Substitutions in a nanobody against a DUF6898 protein

The starting design is a nanobody (VHH) modelled on a DUF6898 domain-containing protein from Novispirillaceae.

Target sequence: MELVVGKACMVAPSSDEVLFEIRILGNSAQVSAIHVPTNTEVKVVCPAALPAALMQKAALRRLLWVLGRPKRP

Starting nanobody: QVQLQESGGGLVQAGGSLRLSCAASRSISGIEFMNWYRQPPGMQRELVATIMLDGDIYYADSVKGRFTISRDRARNTVYLQMNSLKPEDTGVYYCNAEYIDYYTGPFYNYWGQGTQVTVSS

The predicted pose of the binder on its target:
């Protein structure tokens, strides 16, 4: 499996560097998006047949949601 | 748990049309991917179309220009409009949804029971 790394422009309160990892698991792909400055990681599961750009878009959307939420106790 | 129920399959002549529906038992508002797959006789299941949370859409090359995926959030239903049907489109069509519970962390991947589509020449 080859690690796929991309950058996205973020408006979040921290640094704008995001890394992606795609793992193919049969008919599905597990996509991680990692916000490097905060060491925040999210995962989504996608159809493996999707273009990587759409996989990364879904993972980034989830990451931005997580980064923008209120902290939990 | 989310239950998915497909409907709208049947027998149709080549060149005809069918509309498939996938009704969800709960809200689909937070589901990142709503997918249609198909399994032709004796072959493995293949992705047909995807509609994403933000409305982005993907089609397999074999169906582009003939099939249209759409979503009605108020009815918790996803549709697949299939036009210009060919015998190669014959198979069992499955609705599939991915749900991620951010706070608990588990991935949920739900499948319907399938609906048969048969396209005669």

Numbering runs sequentially along each chain rather than following an antibody scheme. The nanobody's CDR1 residue Phe33 sits where a target strand (Val45 to Pro47), loop (Leu50) and helix (Ala58) meet. Its Glu32 and, in CDR2, Asp54 and Asp56 form salt bridges with that helix, while CDR3 reaches both strand and helix.

All structures and outcomes here are computed, so experiments might show different effects on binding. Each mutant is compared with the baseline, the best design so far, and substitutions are always in the nanobody.

1. Q: In CDR2, Thr50 rests on the target's Leu50, and Asp54 forms salt bridges with the target's Lys57 and Arg61. If the baseline acquires threonine 50 to tyrosine and aspartate 54 to tryptophan, which way does predicted binding move? A: Downward, most likely. The mutant cannot be placed reliably on the target. Added bulk or lost charge could be responsible.

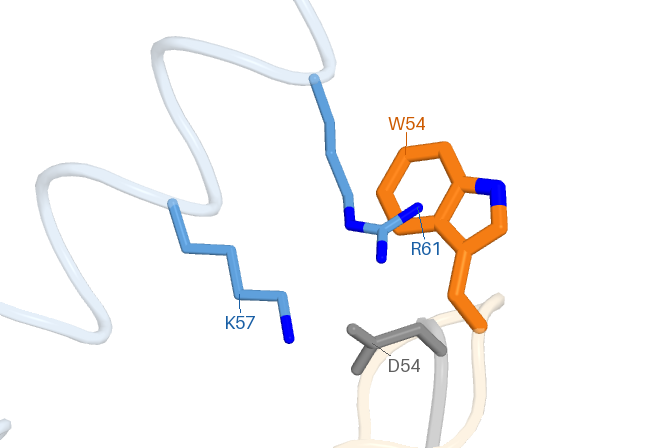
Aspartate 54 to tryptophan near the target's Lys57 and Arg61, with the old side chain gray, the new one orange and target residues blue. Throughout, dashed lines are the polar contacts of just the one model drawn; the text follows the consensus of the predictions, so the two can differ.

2. Q: Met52 lies against the target's Leu54 and Ala58, and Tyr58 against its Leu50 and Pro51. Is methionine 52 to valine with tyrosine 58 to isoleucine worth pursuing? A: No, it is predicted to bind worse. No dependable binding position emerges. The shorter, branched side chains may fail to cover this hydrophobic patch.

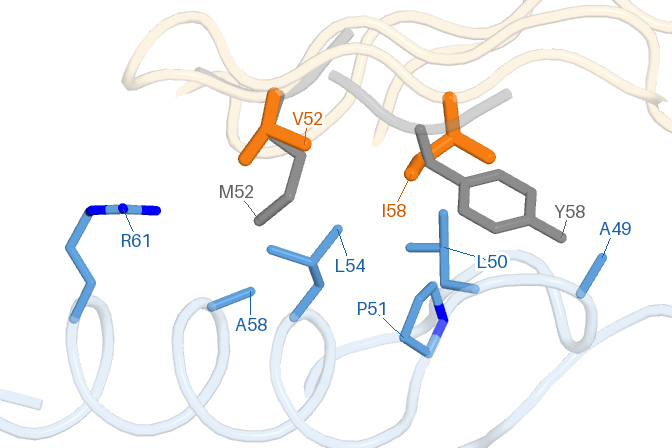
Tyrosine 58 to isoleucine and methionine 52 to valine, with the target's Leu50, Pro51, Leu54 and Ala58.

3. Q: In CDR3, Glu98 grazes the target's Val45 and Phe107 packs against it. Would computed binding be better or worse after glutamate 98 to isoleucine and phenylalanine 107 to leucine? A: Better, by prediction, and both substitutions enter the baseline. Ile98 settles on Val45, Leu107 covers the target's Val44 and Val45, and Tyr102 gains contact with the target's Arg62. Removing a charge beside a nonpolar strand plausibly helps, though neither substitution is tested alone.

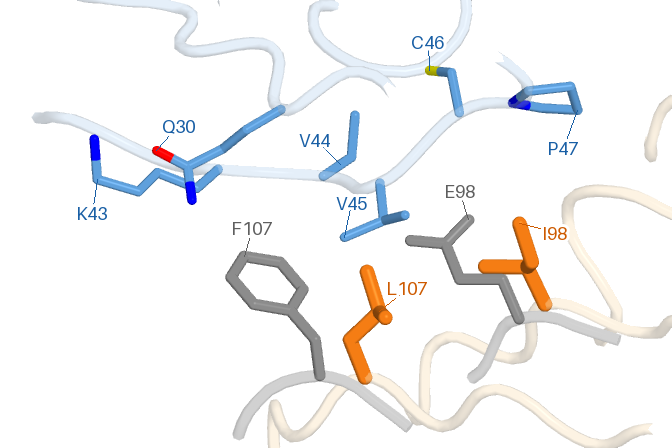
Phenylalanine 107 to leucine and glutamate 98 to isoleucine along the target's Lys43 to Pro47.

4. Q: Asp54 pairs with the target's Lys57 and Arg61, while Tyr102 in CDR3 leans on the target's Arg62 and Trp65. Where would aspartate 54 to glutamate and tyrosine 102 to lysine take modelled binding? A: Probably down. Glu54 touches Arg61 but forms neither salt bridge, and Lys102 retains only Trp65. Side-chain length may matter as well as charge at 54, and lysine may be unwelcome on a positive helix.

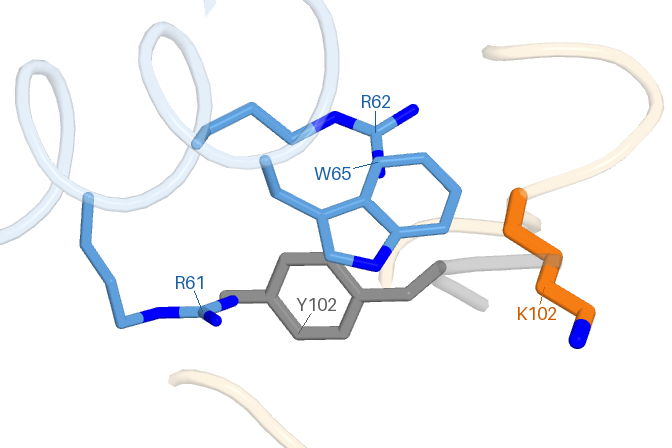
Tyrosine 102 to lysine beside the target's Arg61, Arg62 and Trp65.

5. Q: Met52 spans the target's Leu54 and Ala58, and Asp54 bridges to its Lys57 and Arg61. Is the mutant with methionine 52 to leucine and aspartate 54 to tyrosine worth taking further? A: No, its predicted binding is far worse. Leu52 loses Ala58, and Tyr54 lies against Arg61 with the salt bridges gone. Both losses probably loosen the hold on the helix.

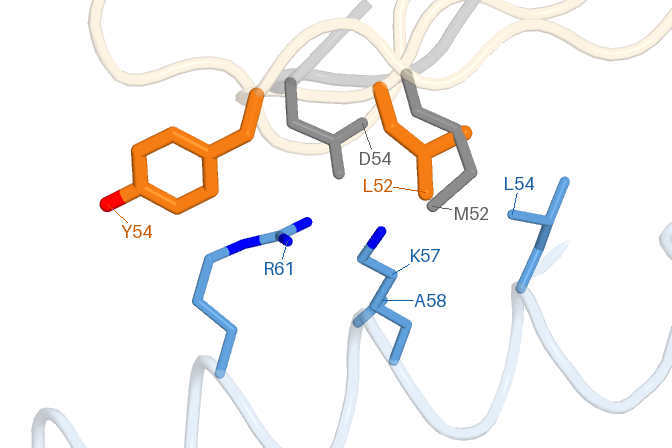
Methionine 52 to leucine and aspartate 54 to tyrosine, facing the target's Leu54, Lys57, Ala58 and Arg61.

6. Q: Tyr103 in CDR3 only brushes the target's Trp65. Would the nanobody be predicted to bind better or worse after tyrosine 103 to arginine? A: Neither, it is expected to be similar, and the baseline keeps tyrosine. Arg103 makes no lasting contact with the target, suggesting that this position contributes little.

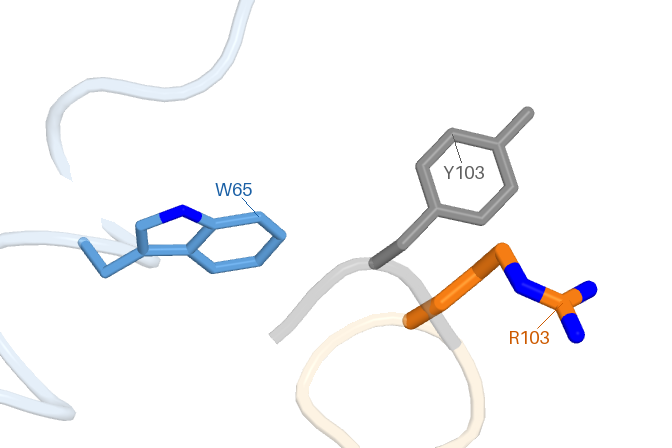
Tyrosine 103 to arginine near the target's Trp65.

7. Q: Asp101 in CDR3 has a faint contact with the target's Arg62. If the baseline takes aspartate 101 to threonine, which way does binding go? A: Downward, in the prediction. Thr101 has no steady partner on the target, although Phe33 picks up the target's Val45. The contacts explain little; aspartate may offer longer-range attraction or shape the loop.

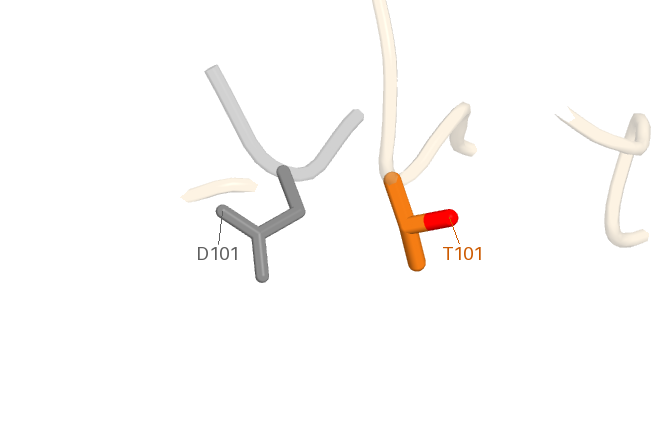
Aspartate 101 to threonine, with no target residue near enough to draw.

8. Q: Phe33 nestles among the target's Cys46, Pro47, Leu50 and Ala58. Is phenylalanine 33 to isoleucine worth pursuing? A: No, computed binding is worse. Ile33 only skims the target's Val45, Cys46 and Ala58, while the nanobody's framework Tyr37 gains contact with Pro47. Hydrophobicity alone seems insufficient here without the ring's breadth.

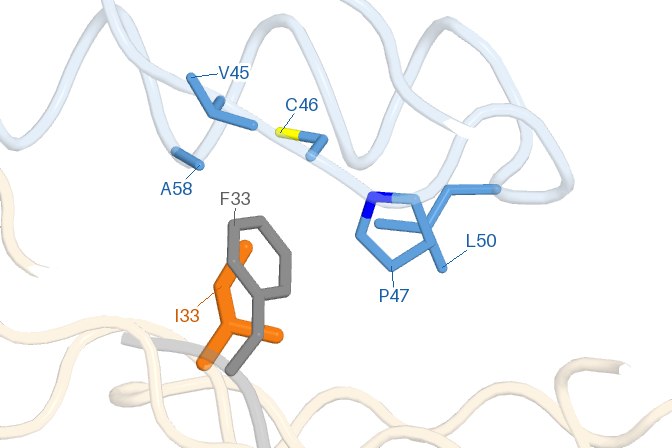
Phenylalanine 33 to isoleucine among the target's Val45, Cys46, Pro47, Leu50 and Ala58.

9. Q: Asn35 in CDR1 lightly touches the target's Pro47, and Leu53 in CDR2 lies along the target's Arg61. Is modelled binding better or worse after asparagine 35 to valine and leucine 53 to glutamine? A: Worse, according to the prediction. Val35 still only grazes Pro47, which Ile98 now reaches, and Gln53 adds a hydrogen bond to Arg61 while staying against it. These contacts do not account for the decline.

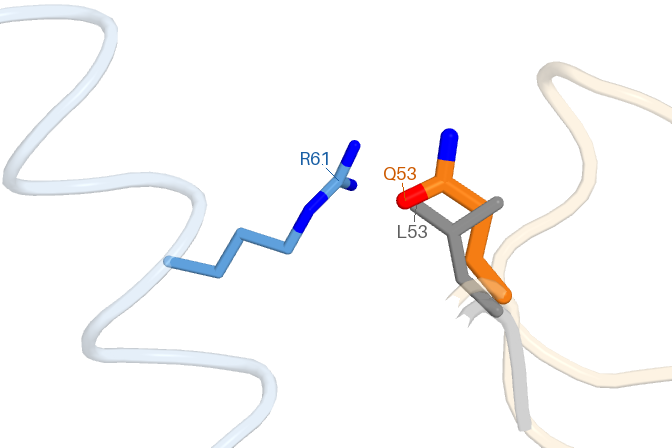
Leucine 53 to glutamine beside the target's Arg61.

10. Q: Tyr58 covers the target's Leu50 and Pro51, and Ile98 sits on the target's Val45. How would binding shift with tyrosine 58 to glutamine and isoleucine 98 to leucine? A: It is predicted to fall steeply. Yet Gln58 keeps its partners and adds the target's Leu54, and Leu98 spreads over the target's Val45, Cys46 and Pro47. Touching more residues may not make up for losing an aromatic face on a nonpolar loop.

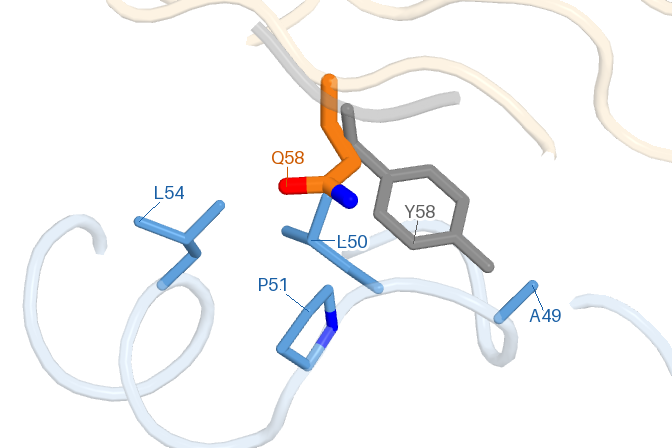
Tyrosine 58 to glutamine with the target's Ala49, Leu50, Pro51 and Leu54.

11. Q: Phe33 contacts the target's Cys46, Pro47, Leu50 and Ala58, with Asn35 just reaching Pro47. Does phenylalanine 33 to valine with asparagine 35 to aspartate merit following up? A: No, it is expected to bind far worse. The modelled complex has no trustworthy arrangement. Valine probably underfills the ring's space, and a charge near Pro47 could add to the cost.

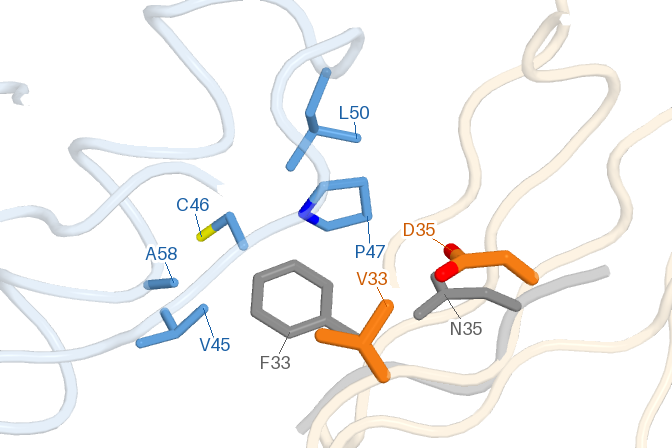
Phenylalanine 33 to valine and asparagine 35 to aspartate, near the target's Val45 to Pro47, Leu50 and Ala58.

12. Q: Tyr58 rests on the target's Leu50 and Pro51, and Ile98 on its Val45. Would tyrosine 58 to leucine and isoleucine 98 to valine leave predicted binding better or worse? A: Far worse, as modelled. How this mutant would sit is uncertain. Both side chains shrink, which may leave gaps, and the result fits a preference for a ring at 58 without proving it.

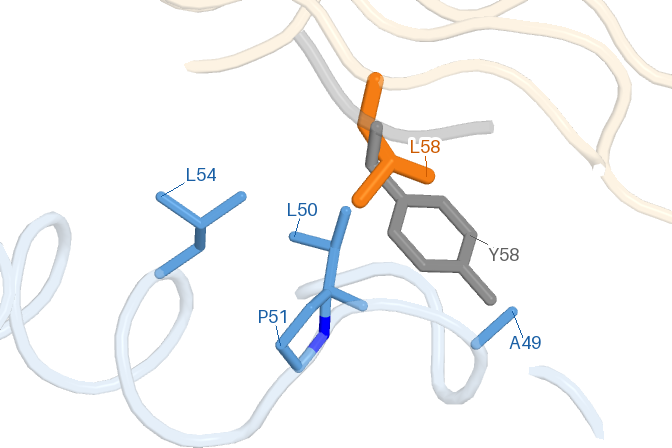
Tyrosine 58 to leucine beside the target's Ala49, Leu50, Pro51 and Leu54.

13. Q: Leu107 lies across the target's Val44 and Val45. If the baseline acquires leucine 107 to asparagine, which way does predicted binding move? A: Upward, and this mutant becomes the baseline. Asn107 stays against both valines and hydrogen-bonds to the backbone of the target's Lys43 and Val45, while Ile98 gains the target's Pro47. The amide likely satisfies exposed backbone groups on the strand, which leucine cannot do.

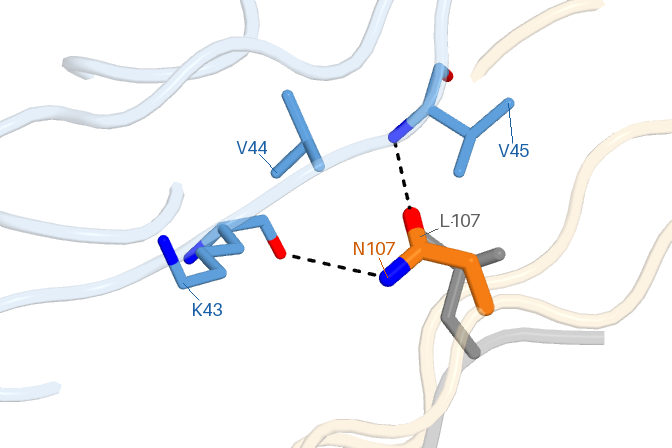
Leucine 107 to asparagine against the target's Lys43, Val44 and Val45.

14. Q: Phe33 sits among the target's Cys46, Pro47, Leu50 and Ala58, and Asp54 pairs with its Lys57 and Arg61. Is phenylalanine 33 to aspartate with aspartate 54 to leucine worth pursuing? A: No, predicted binding drops sharply. Asp33 hardly reaches Cys46 and Pro47, Leu54 merely rests on Arg61, and Asn107 loses its bond to the target's Val45 backbone. The mutant seems to put charge where the target is nonpolar and remove it where the target is charged.

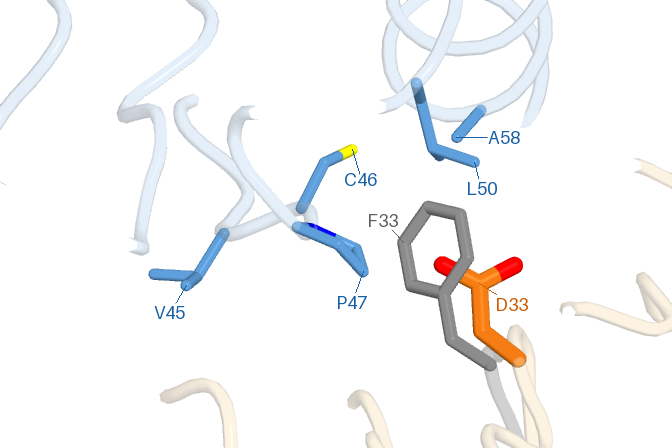
Phenylalanine 33 to aspartate with the target's Val45, Cys46, Pro47, Leu50 and Ala58.

15. Q: Asp54 forms salt bridges with the target's Lys57 and Arg61, and Asn107 bonds to the backbone of its Lys43 and Val45. Is computed binding better or worse after aspartate 54 to glycine and asparagine 107 to leucine? A: Worse, by prediction. Gly54 scarcely meets Arg61, Leu107 keeps only its packing on Val45, and Ile98 slips off the target's Val45 and Cys46. The backbone of Tyr102 gains a hydrogen bond to the target's Arg69, apparently too little to offset the lost polar contacts.

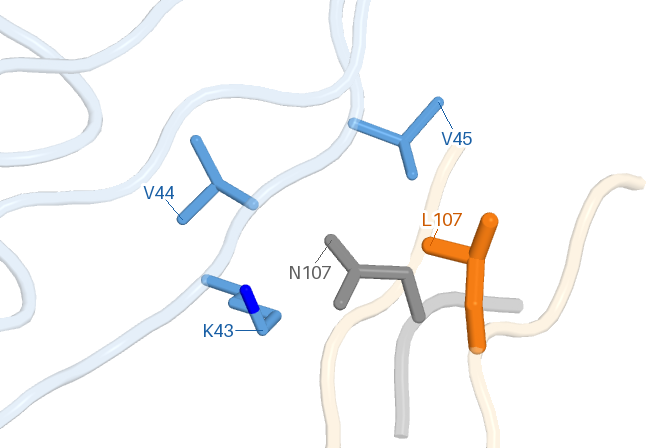
Asparagine 107 to leucine by the target's Lys43, Val44 and Val45.

16. Q: Phe33 packs against the target's Cys46, Pro47, Leu50 and Ala58. Tyr102 lies on the target's Arg62 and Trp65, its backbone hydrogen-bonded to Arg62. Where would phenylalanine 33 to glutamate and tyrosine 102 to valine send binding? A: A long way down, in the model. Glu33 makes only glancing contacts, and Ile98 loses the target's Val45 to Pro47. Val102 keeps Trp65 and bonds through its backbone to the target's Arg62 and Arg69, but no longer packs against Arg62. A charge in the ring's nonpolar site is a likely contributor.

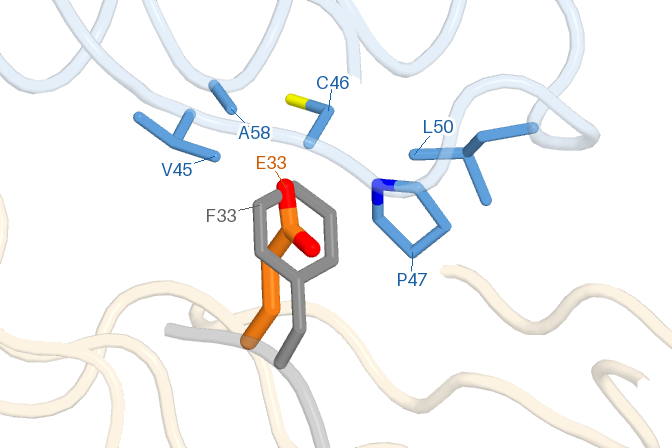
Phenylalanine 33 to glutamate amid the target's Val45, Cys46, Pro47, Leu50 and Ala58.

17. Q: Ile57 in CDR2 has no regular target contact, and Ile100 in CDR3 touches the target's Val44 and Arg62. Is isoleucine 57 to leucine with isoleucine 100 to threonine worth pursuing? A: Yes, it is predicted to bind better, and both join the baseline. Leu57 brushes the target's Leu54, Thr100 keeps only Arg62, and Ile98 lets go of the target's Cys46. The contacts give no clear reason, though a small polar side chain may suit the arginine's surroundings.

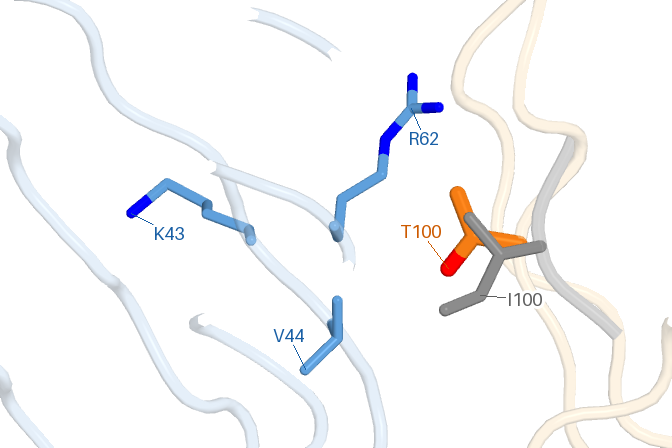
Isoleucine 100 to threonine near the target's Lys43, Val44 and Arg62.

18. Q: Asp54 pairs with the target's Lys57 and Arg61, and Gly105 in CDR3 just touches the target's Arg62. Would modelled binding be better or worse after aspartate 54 to arginine and glycine 105 to serine? A: Worse, the prediction suggests. Arg54 brings a positive charge up against Arg61, and Ser105 holds no steady contact. Repulsion in place of salt bridges is a plausible cause.

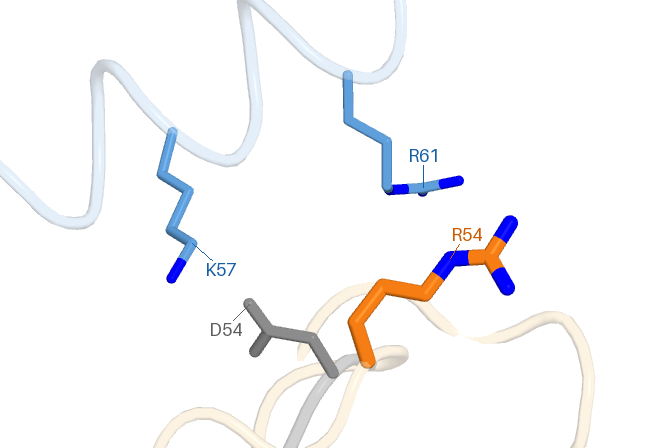
Aspartate 54 to arginine facing the target's Lys57 and Arg61.

The best design overall is mutant 17, predicted to bind far better than the start, with a confidently modelled interface. It carries isoleucine 57 to leucine, glutamate 98 to isoleucine, isoleucine 100 to threonine and phenylalanine 107 to asparagine.

Final nanobody: QVQLQESGGGLVQAGGSLRLSCAASRSISGIEFMNWYRQPPGMQRELVATIMLDGDLYYADSVKGRFTISRDRARNTVYLQMNSLKPEDTGVYYCNAIYTDYYTGPNYNYWGQGTQVTVSS

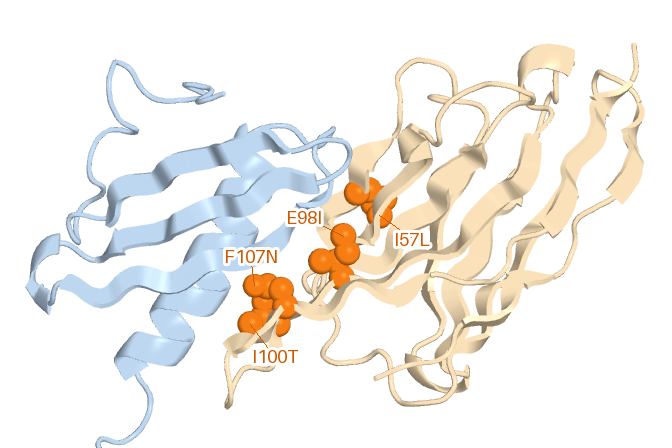
The final complex, with the target pale blue, the nanobody pale orange and side chains that differ from the start as orange spheres.

What does this target want from a binder? The predictions favor broad hydrophobic cover where its strand, loop and helix meet, supplied by the nanobody's Phe33, Met52 and Tyr58. The evidence is most direct at 33, where isoleucine alone lowers predicted binding.

Against the target's Lys57 and Arg61, they favor the acidic Glu32, Asp54 and Asp56. Every replacement of Asp54 fares worse, even glutamate, though always alongside another substitution. Farther along the helix, the favored design keeps Asp101 and sets Thr100 and Tyr102 by the target's Arg62 and Trp65. Along the strand, the predictions favor nonpolar Ile98 on the target's Val45 and an asparagine at 107 that bonds to the backbone.

The predictions argue against smaller or charged side chains at 33, giving up the ring at 58, positive charge facing the target's Arg61, and assuming that extra contacts will raise predicted affinity.